# Mutating a nanobody against a DUF86 protein

Our target was a DUF86 domain-containing protein from the Patescibacteria group.

Target sequence: MKKTDLVYVQDMIASINQIEKFLKETDFDGFVQDDRTQFAVFYALEVVGEAANKLSKEFRAENSQVPVREAVEMRNILIHGYDEIKLEIVWKTIYDHVFPLRKQLEEIAANIPLDQR

Starting nanobody, numbered sequentially like the target: QVQLQESGGGLVQAGGSLRLSCTTSGFLLLILAMSWFRQAPGEEREFVGAIRLKDDSTDYADSVEGRFTISRDNAKNTFYLQMNSLKTEDTAVYYCARSSDDRARLGVPEEYDVWGQGTQVTVSS

Co-folded model of the target and the binder:
Amino acid sequence: MKKTDLVYVQDMIASINQIEKFLKETDFDGFVQDDRTQFAVFYALEVVGEAANKLSKEFRAENSQVPVREAVEMRNILIHGYDEIKLEIVWKTIYDHVFPLRKQLEEIAANIPLDQR
Amino acid sequence: QVQLQESGGGLVQAGGSLRLSCTTSGFLLLILAMSWFRQAPGEEREFVGAIRLKDDSTDYADSVEGRFTISRDNAKNTFYLQMNSLKTEDTAVYYCARSSDDRARLGVPEEYDVWGQGTQVTVSS
Repeated sequence: MKKTDLVYVQDMIASINQIEKFLKETDFDGFVQDDRTQFAVFYALEVVGEAANKLSKEFRAENSQVPVREAVEMRNILIHGYDEIKLEIVWKTIYDHVFPLRKQLEEIAANIPLDQR
Repeated sequence: QVQLQESGGGLVQAGGSLRLSCTTSGFLLLILAMSWFRQAPGEEREFVGAIRLKDDSTDYADSVEGRFTISRDNAKNTFYLQMNSLKTEDTAVYYCARSSDDRARLGVPEEYDVWGQGTQVTVSS
């Protein structure tokens, strides 16, 4: 991977950490009734996809288990109209895929040699 | 990546019922339309029905309308095709397919970019 890939990985981790913070102590019913949290979460998801889109071909080849393409496609869908997307599906995607993605990215960042940081 | 897998096919007598499942392992929000197609030997793939993520609206081919119902269970990452009042002409391999374009033409297979491997349904008289 290129040195710039670490910047994008860290941006993704930071945005996912914000999503977790926004949803902390909120259940799905609370999320549905909280427009501000919805906007914040959607924006953070878009930032995740933007950073994923900047990841190098080298990063993607070395880390094929990371769902980079899916994250980018998610951002493209959210930009074109989040009001066309059911909140229950966004919620499930976050817990089933976005939070596990953060764990993968943290493992990758932790394994980067110090001379490449 | 989004992956789709059909199950639930089998042999059933005419007039019977069968429920097919289409399970996904990918991000659900990437399935803006999910459709069922079928293909009998020597024929082209035929549209059966579709469900849209946006509002759960459904559309069906005339040949199955009133007999088949599409639904979904988001907790199980699964879409269903309930087939009732089955006829011998319903014999085919059934495929699920997704589009990430909400404006895709539902009956056009080229508008779908992820396909399952198919499950055989055989209706005996």

All structures and effects here were predicted rather than measured, and real binding may differ.

## Step 1: Position 30

We began in the binder's CDR1 loop, with histidine in place of Leu30. The leucine lay against Glu70, Glu73 and Met74 on a target helix.

In this binder, the mutation was predicted to reduce binding sharply, so the starting design remained the template, the best design so far. No reliable bound arrangement emerged. A polar ring probably suited the methionine and the glutamates' carbon stems less well than leucine did.

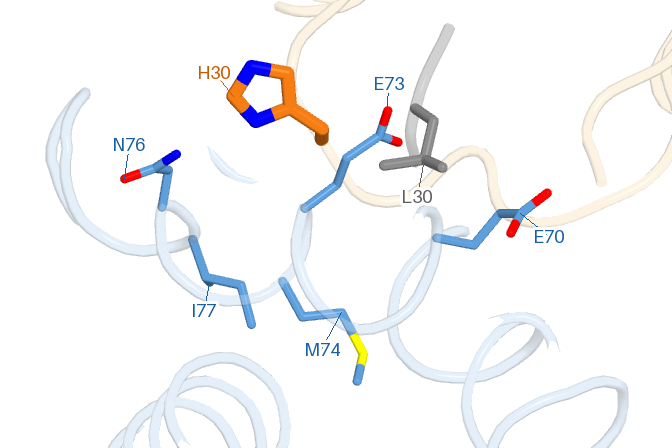
Histidine (orange) in place of Leu30 (gray), with target residues including Glu70, Glu73 and Met74 in blue. Each close-up shows one of several predicted models, with close polar atoms joined by dashes; the description keeps to bonds found in a majority of the models.

## Step 2: Positions 56 and 113

Next came glycine in place of both Asp56 and Asp113. The first formed a salt bridge with target Lys86, while the second sat near the like charge of target Glu73.

Predicted affinity following these mutations turned out far lower, and we kept the template. The binder could not be placed with confidence. Losing the bridge, or loosening two loops with glycine, may have outweighed any relief from repulsion.

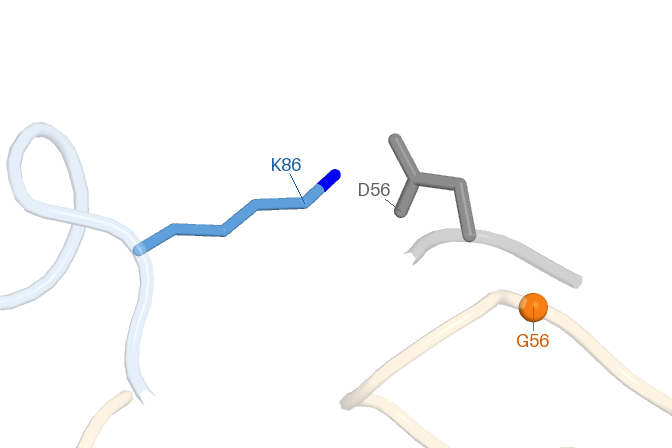
Glycine in place of Asp56, beside target Lys86.

## Step 3: Positions 28 and 53

Here we had lysine in place of Leu28 and histidine in place of Leu53. Both leucines touched target Ile89.

The modelled effect on target engagement was a large drop, leaving the template unchanged. There was no dependable complex to inspect. A charge beside hydrophobic Ile89 could have been costly, but this step could not separate the two mutations.

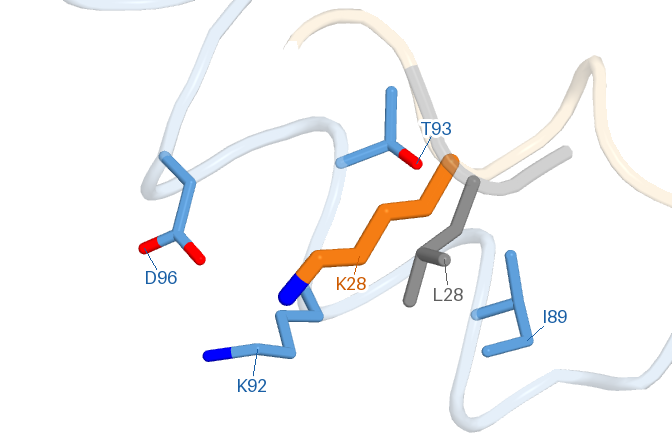
Lysine in place of Leu28, with target Ile89, Lys92, Thr93 and Asp96.

## Step 4: Position 28

This step put phenylalanine in place of Leu28, again at the contact with target Ile89.

It seemed that the mutation left predicted affinity lower, so the template stood. The binding geometry was uncertain. Since both side chains were hydrophobic, leucine's size and shape probably mattered too.

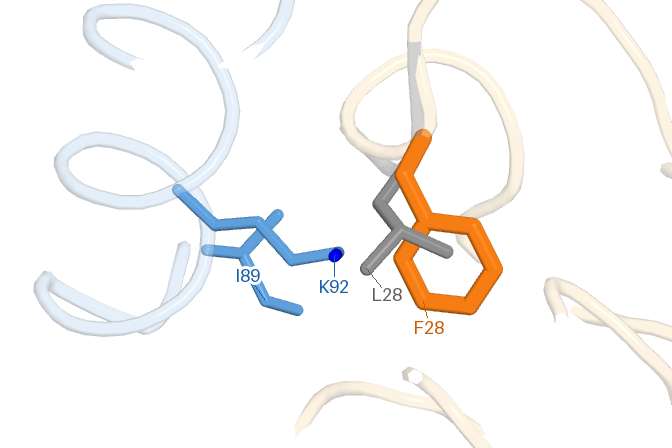
Phenylalanine in place of Leu28, with target Ile89 and Lys92.

## Step 5: Position 27

Next door, methionine went in place of Phe27, whose ring rested on target Pro67, Glu70, Met74, Thr93 and His97.

In this variant, the computed bond with the target was stronger, and it became the template. Methionine kept all those contacts except Pro67. Binder Leu29 shifted from target Thr93 to Ile89, and binder Asp102 no longer sat so near target Glu84. A flexible chain may have let the loop settle more comfortably against the helices.

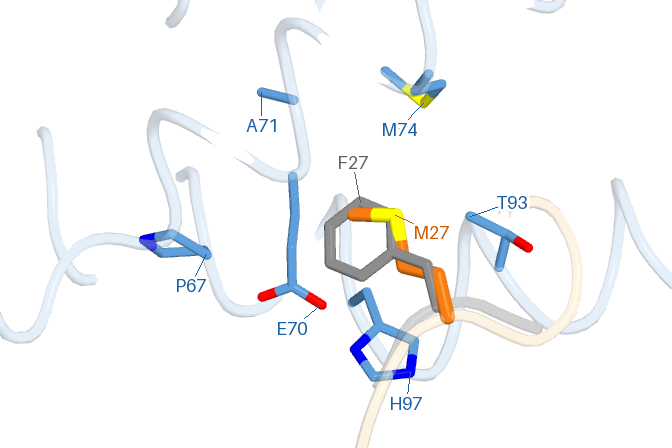
Methionine in place of Phe27, with target Pro67, Glu70, Met74, Thr93 and His97.

## Step 6: Positions 53 and 56

In CDR2, we saw histidine in place of Leu53 and tyrosine in place of Asp56. The leucine had touched target Ile89, and the aspartate had paired with target Lys86.

With these mutations, affinity was expected to increase, and both joined Met27 in the template. His53 nestled against target Ile85, Lys86 and Ile89 and hydrogen-bonded to the Lys86 backbone. Tyr56 lay along that lysine and hydrogen-bonded to target Glu88. Together, these contacts plausibly more than repaid the lost salt bridge. They also made Lys28 the likelier culprit in step 3, although the background differed.

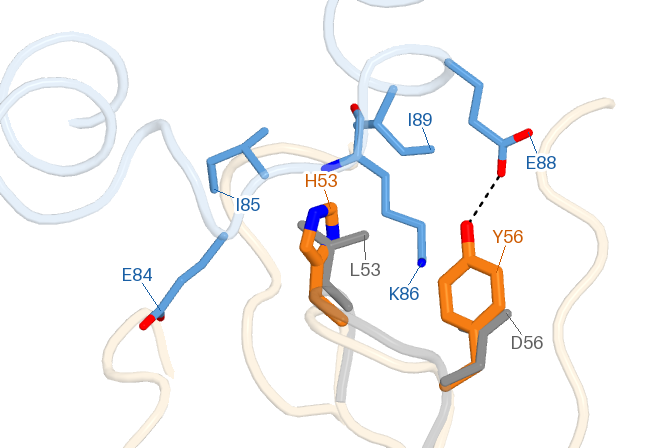
Histidine in place of Leu53 and tyrosine in place of Asp56, with target Ile85, Lys86, Glu88 and Ile89.

## Step 7: Positions 53 and 54

Then came leucine in place of His53 and histidine in place of Lys54. His53 held the contacts just described, and Lys54 leaned on target Glu84, forming a salt bridge.

In this binder, the pair reduced predicted binding and was set aside. Leu53 reached only target Ile89, while His54 touched Glu84 without the bridge. Losing the backbone hydrogen bond and the charge pair offered a likely explanation, with each one's share unknown.

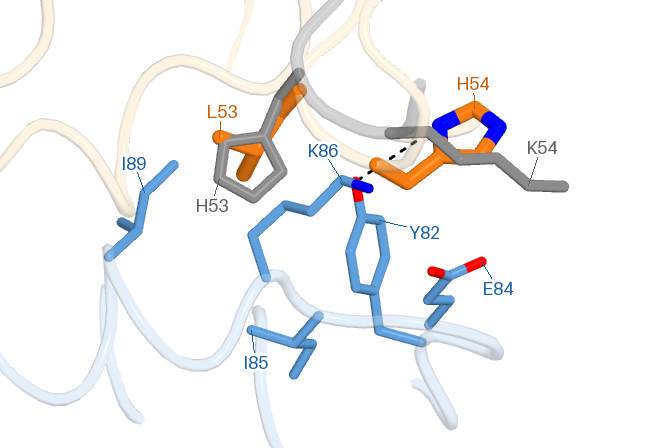
Leucine in place of His53 and histidine in place of Lys54, with target Glu84, Ile85, Lys86 and Ile89.

## Step 8: Positions 29 and 56

We moved to alanine in place of Leu29 and glycine in place of Tyr56. On the target, the leucine met Met74, Ile85 and Ile89, and the tyrosine engaged Lys86 and Glu88.

Computed affinity after these mutations came out far lower, so the template held. No convincing docked structure appeared. Trimming both side chains presumably removed too much contact surface.

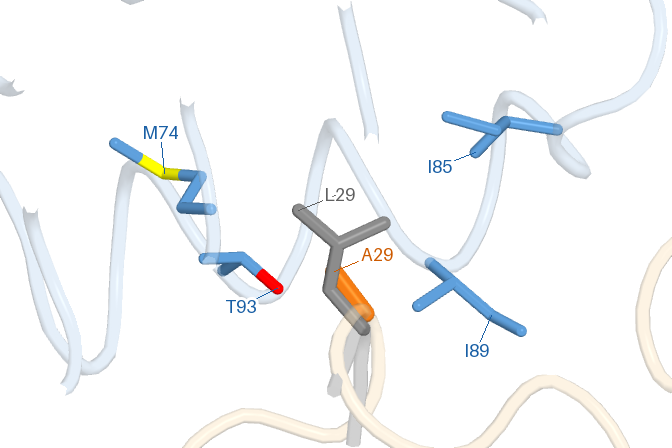
Alanine in place of Leu29, with target Met74, Ile85, Ile89 and Thr93.

## Step 9: Positions 30 and 100

This step put tryptophan in place of Leu30 and threonine in place of Ser100. The leucine sat on target Glu70, Glu73 and Met74, while the CDR3 serine only grazed target Ile77.

Predicted engagement was greatly reduced relative to the template, which we retained. The variant's position was unresolved. Tryptophan may have been too bulky against the helix, though threonine could have contributed.

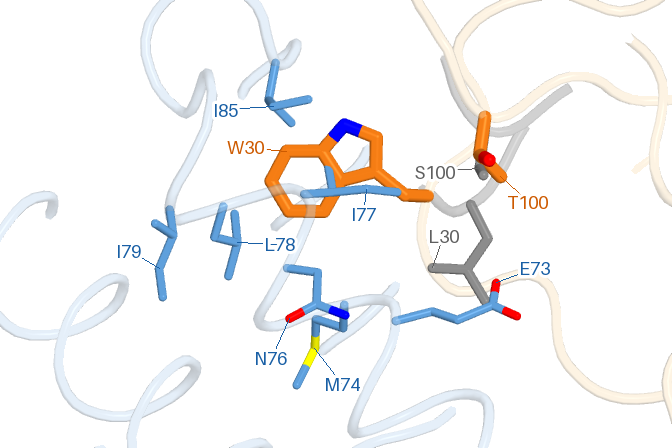
Tryptophan in place of Leu30 and threonine in place of Ser100, overlaid on the template's pose near target Glu73, Met74 and Ile77.

## Step 10: Positions 54 and 56

Now we had isoleucine in place of Lys54 and aspartate in place of Tyr56. The lysine had paired with target Glu84, and the tyrosine had contacted target Lys86 and Glu88.

The mutations appeared to leave modelled affinity lower, and neither was kept. Ile54 touched Glu84 without a salt bridge. Asp56 regained its bridge to Lys86 but lacked the hydrogen bond to Glu88, and binder Leu28 lost target Ile89. The restored bridge was apparently too little compensation.

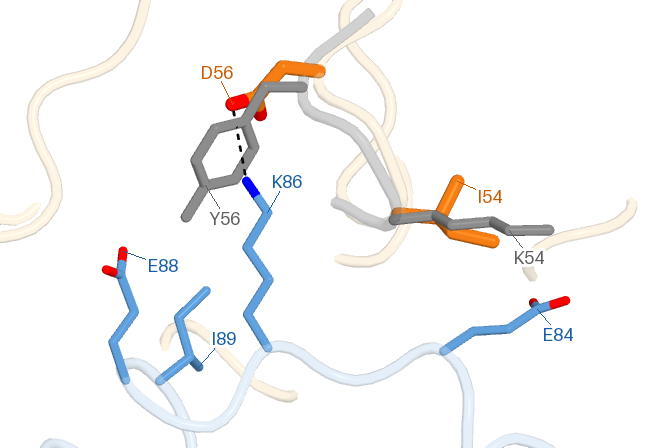
Isoleucine in place of Lys54 and aspartate in place of Tyr56, with target Glu84, Lys86, Glu88 and Ile89.

## Step 11: Positions 28 and 30

Back in CDR1, phenylalanine went in place of both Leu28 and Leu30. The former touched target Ile89 and Lys92, the latter target Glu70, Glu73 and Met74.

In this variant, the predicted bond was far weaker than in the template, which stayed. Its contacts could not be assigned reliably. As in step 4, a rigid ring may have fitted poorly where a branched chain had been.

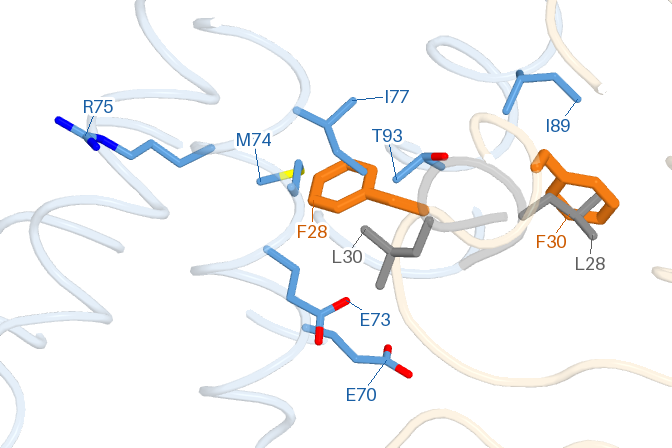
Phenylalanine in place of Leu28 and Leu30, overlaid on the template's pose near target Glu70, Glu73, Met74 and Ile89.

## Step 12: Position 53

Next was glutamate in place of His53, which touched target Ile85, Lys86 and Ile89 and hydrogen-bonded to the lysine's backbone.

With this mutation, affinity was expected to fall steeply, and the template remained. No trustworthy pose emerged. You might have expected attraction to Lys86, but target Glu84 and Glu88 were nearby too, and burying a charge against isoleucines was probably unfavorable.

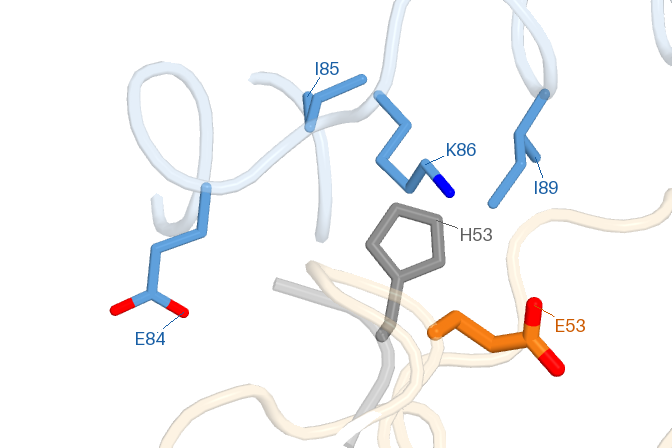
Glutamate in place of His53, with target Glu84, Ile85, Lys86 and Ile89.

## Step 13: Position 30

We then saw methionine in place of Leu30, the residue resting on target Glu70, Glu73 and Met74.

In this binder, methionine greatly reduced computed binding and was not carried forward. The prediction settled on no clear complex. Alongside the histidine result, this suggested that the site preferred leucine's compact, branched shape, and that hydrophobicity alone was insufficient.

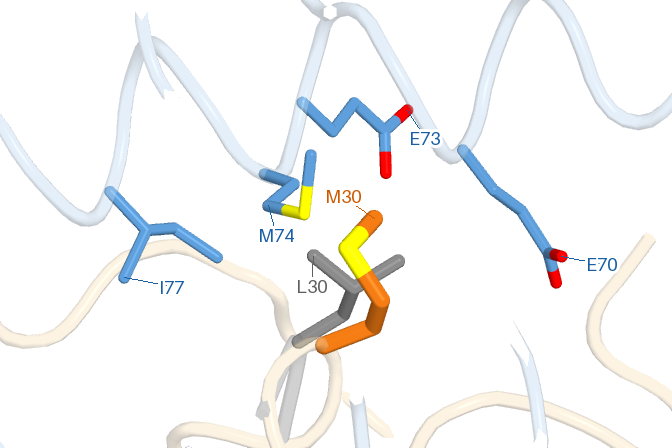
Methionine in place of Leu30, with target Glu70, Glu73, Met74 and Ile77.

## Step 14: Positions 29 and 56

Here phenylalanine went in place of Leu29 and asparagine in place of Tyr56. The leucine touched target Met74, Ile85 and Ile89, and the tyrosine met target Lys86 and Glu88.

Predicted affinity following the pair turned out far lower, so we kept the template. Phe29 retained leucine's partners and added target Ile77, Leu78, Val90 and Thr93, while Asn56 made no lasting contact. Binder Met27 also lost target Met74. The ring's wider reach may have disturbed its neighbors, or losing tyrosine may have dominated.

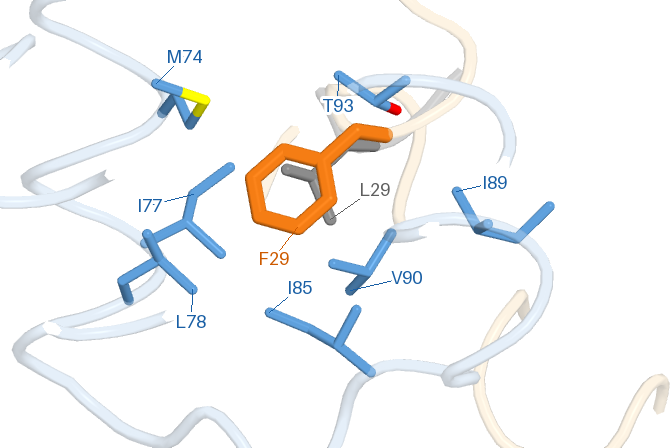
Phenylalanine in place of Leu29, with target Met74, Ile77, Leu78, Ile85, Ile89, Val90 and Thr93.

## Step 15: Positions 28 and 102

This step brought glutamate in place of Leu28 and phenylalanine in place of Asp102. The leucine lay against target Ile89 and Lys92, while the aspartate just brushed target Glu84.

The computed effect on engagement was a large loss, and the template was unchanged. The bound orientation remained uncertain. As with lysine earlier, a charge at position 28 may have spoiled a hydrophobic contact, though neither charged residue was tested alone.

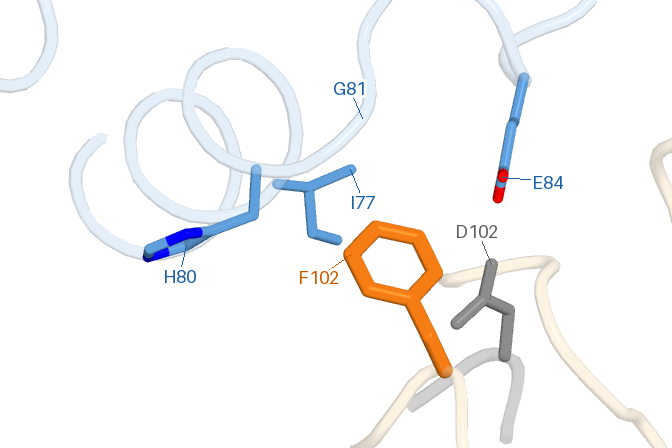
Phenylalanine in place of Asp102, overlaid on the template's pose near target Ile77, His80, Gly81 and Glu84.

## Step 16: Positions 55 and 100

We turned to glutamate in place of Asp55 and aspartate in place of Ser100. The old residues made only glancing contact with target Lys86 and Ile77, respectively.

It seemed that these mutations left predicted affinity about where it was, and the template stood. Glu55 formed a salt bridge with Lys86, while Asp100 sat near the like charge of target Glu73. Attraction and repulsion may have cancelled, or both may have mattered little.

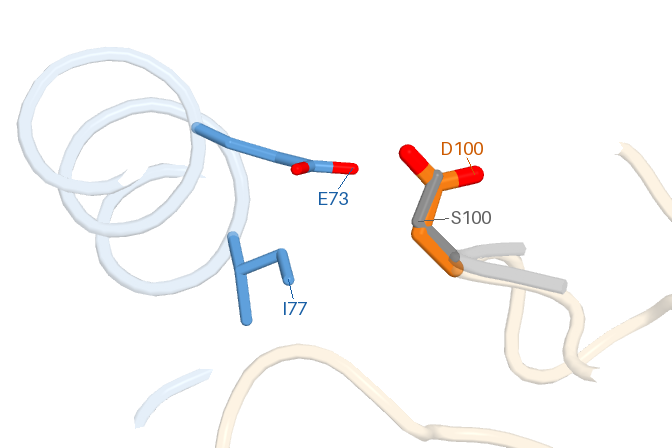
Aspartate in place of Ser100, with target Glu73 and Ile77.

## What the predictions favored

The best design came from step 6, with methionine in place of Phe27, histidine in place of Leu53 and tyrosine in place of Asp56. Its predicted binding was far better than the starting design's, with moderate confidence in the interface.

Final sequence: QVQLQESGGGLVQAGGSLRLSCTTSGMLLLILAMSWFRQAPGEEREFVGAIRHKDYSTDYADSVEGRFTISRDNAKNTFYLQMNSLKTEDTAVYYCARSSDDRARLGVPEEYDVWGQGTQVTVSS

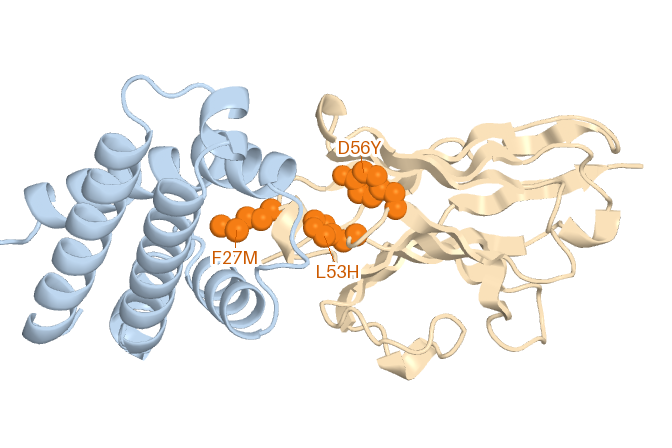
The final complex, with the target pale blue, the binder pale orange and its changed side chains, Met27, His53 and Tyr56, as orange spheres.

So what did this target want? Against its surface around Met74 and Ile89, the predictions favored a hydrophobic CDR1, with flexible methionine at 27 and leucines at 28, 29 and 30. Along the target stretch from Glu84 to Ile89, they favored CDR2 side chains that combined close packing with polar bonds: His53 to the backbone, Lys54 to Glu84 and Tyr56 to Glu88. Much of that evidence came from paired mutations. Binder Leu32, Asn74 and Arg98 also contacted the target but were never varied.

The predictions argued against charges or a larger ring at binder position 28, any tested replacement at 30, glutamate at 53, and trimming 29 and 56 together. Overall, they favored side chains of the fitting shape, and an added contact or salt bridge did not guarantee a gain.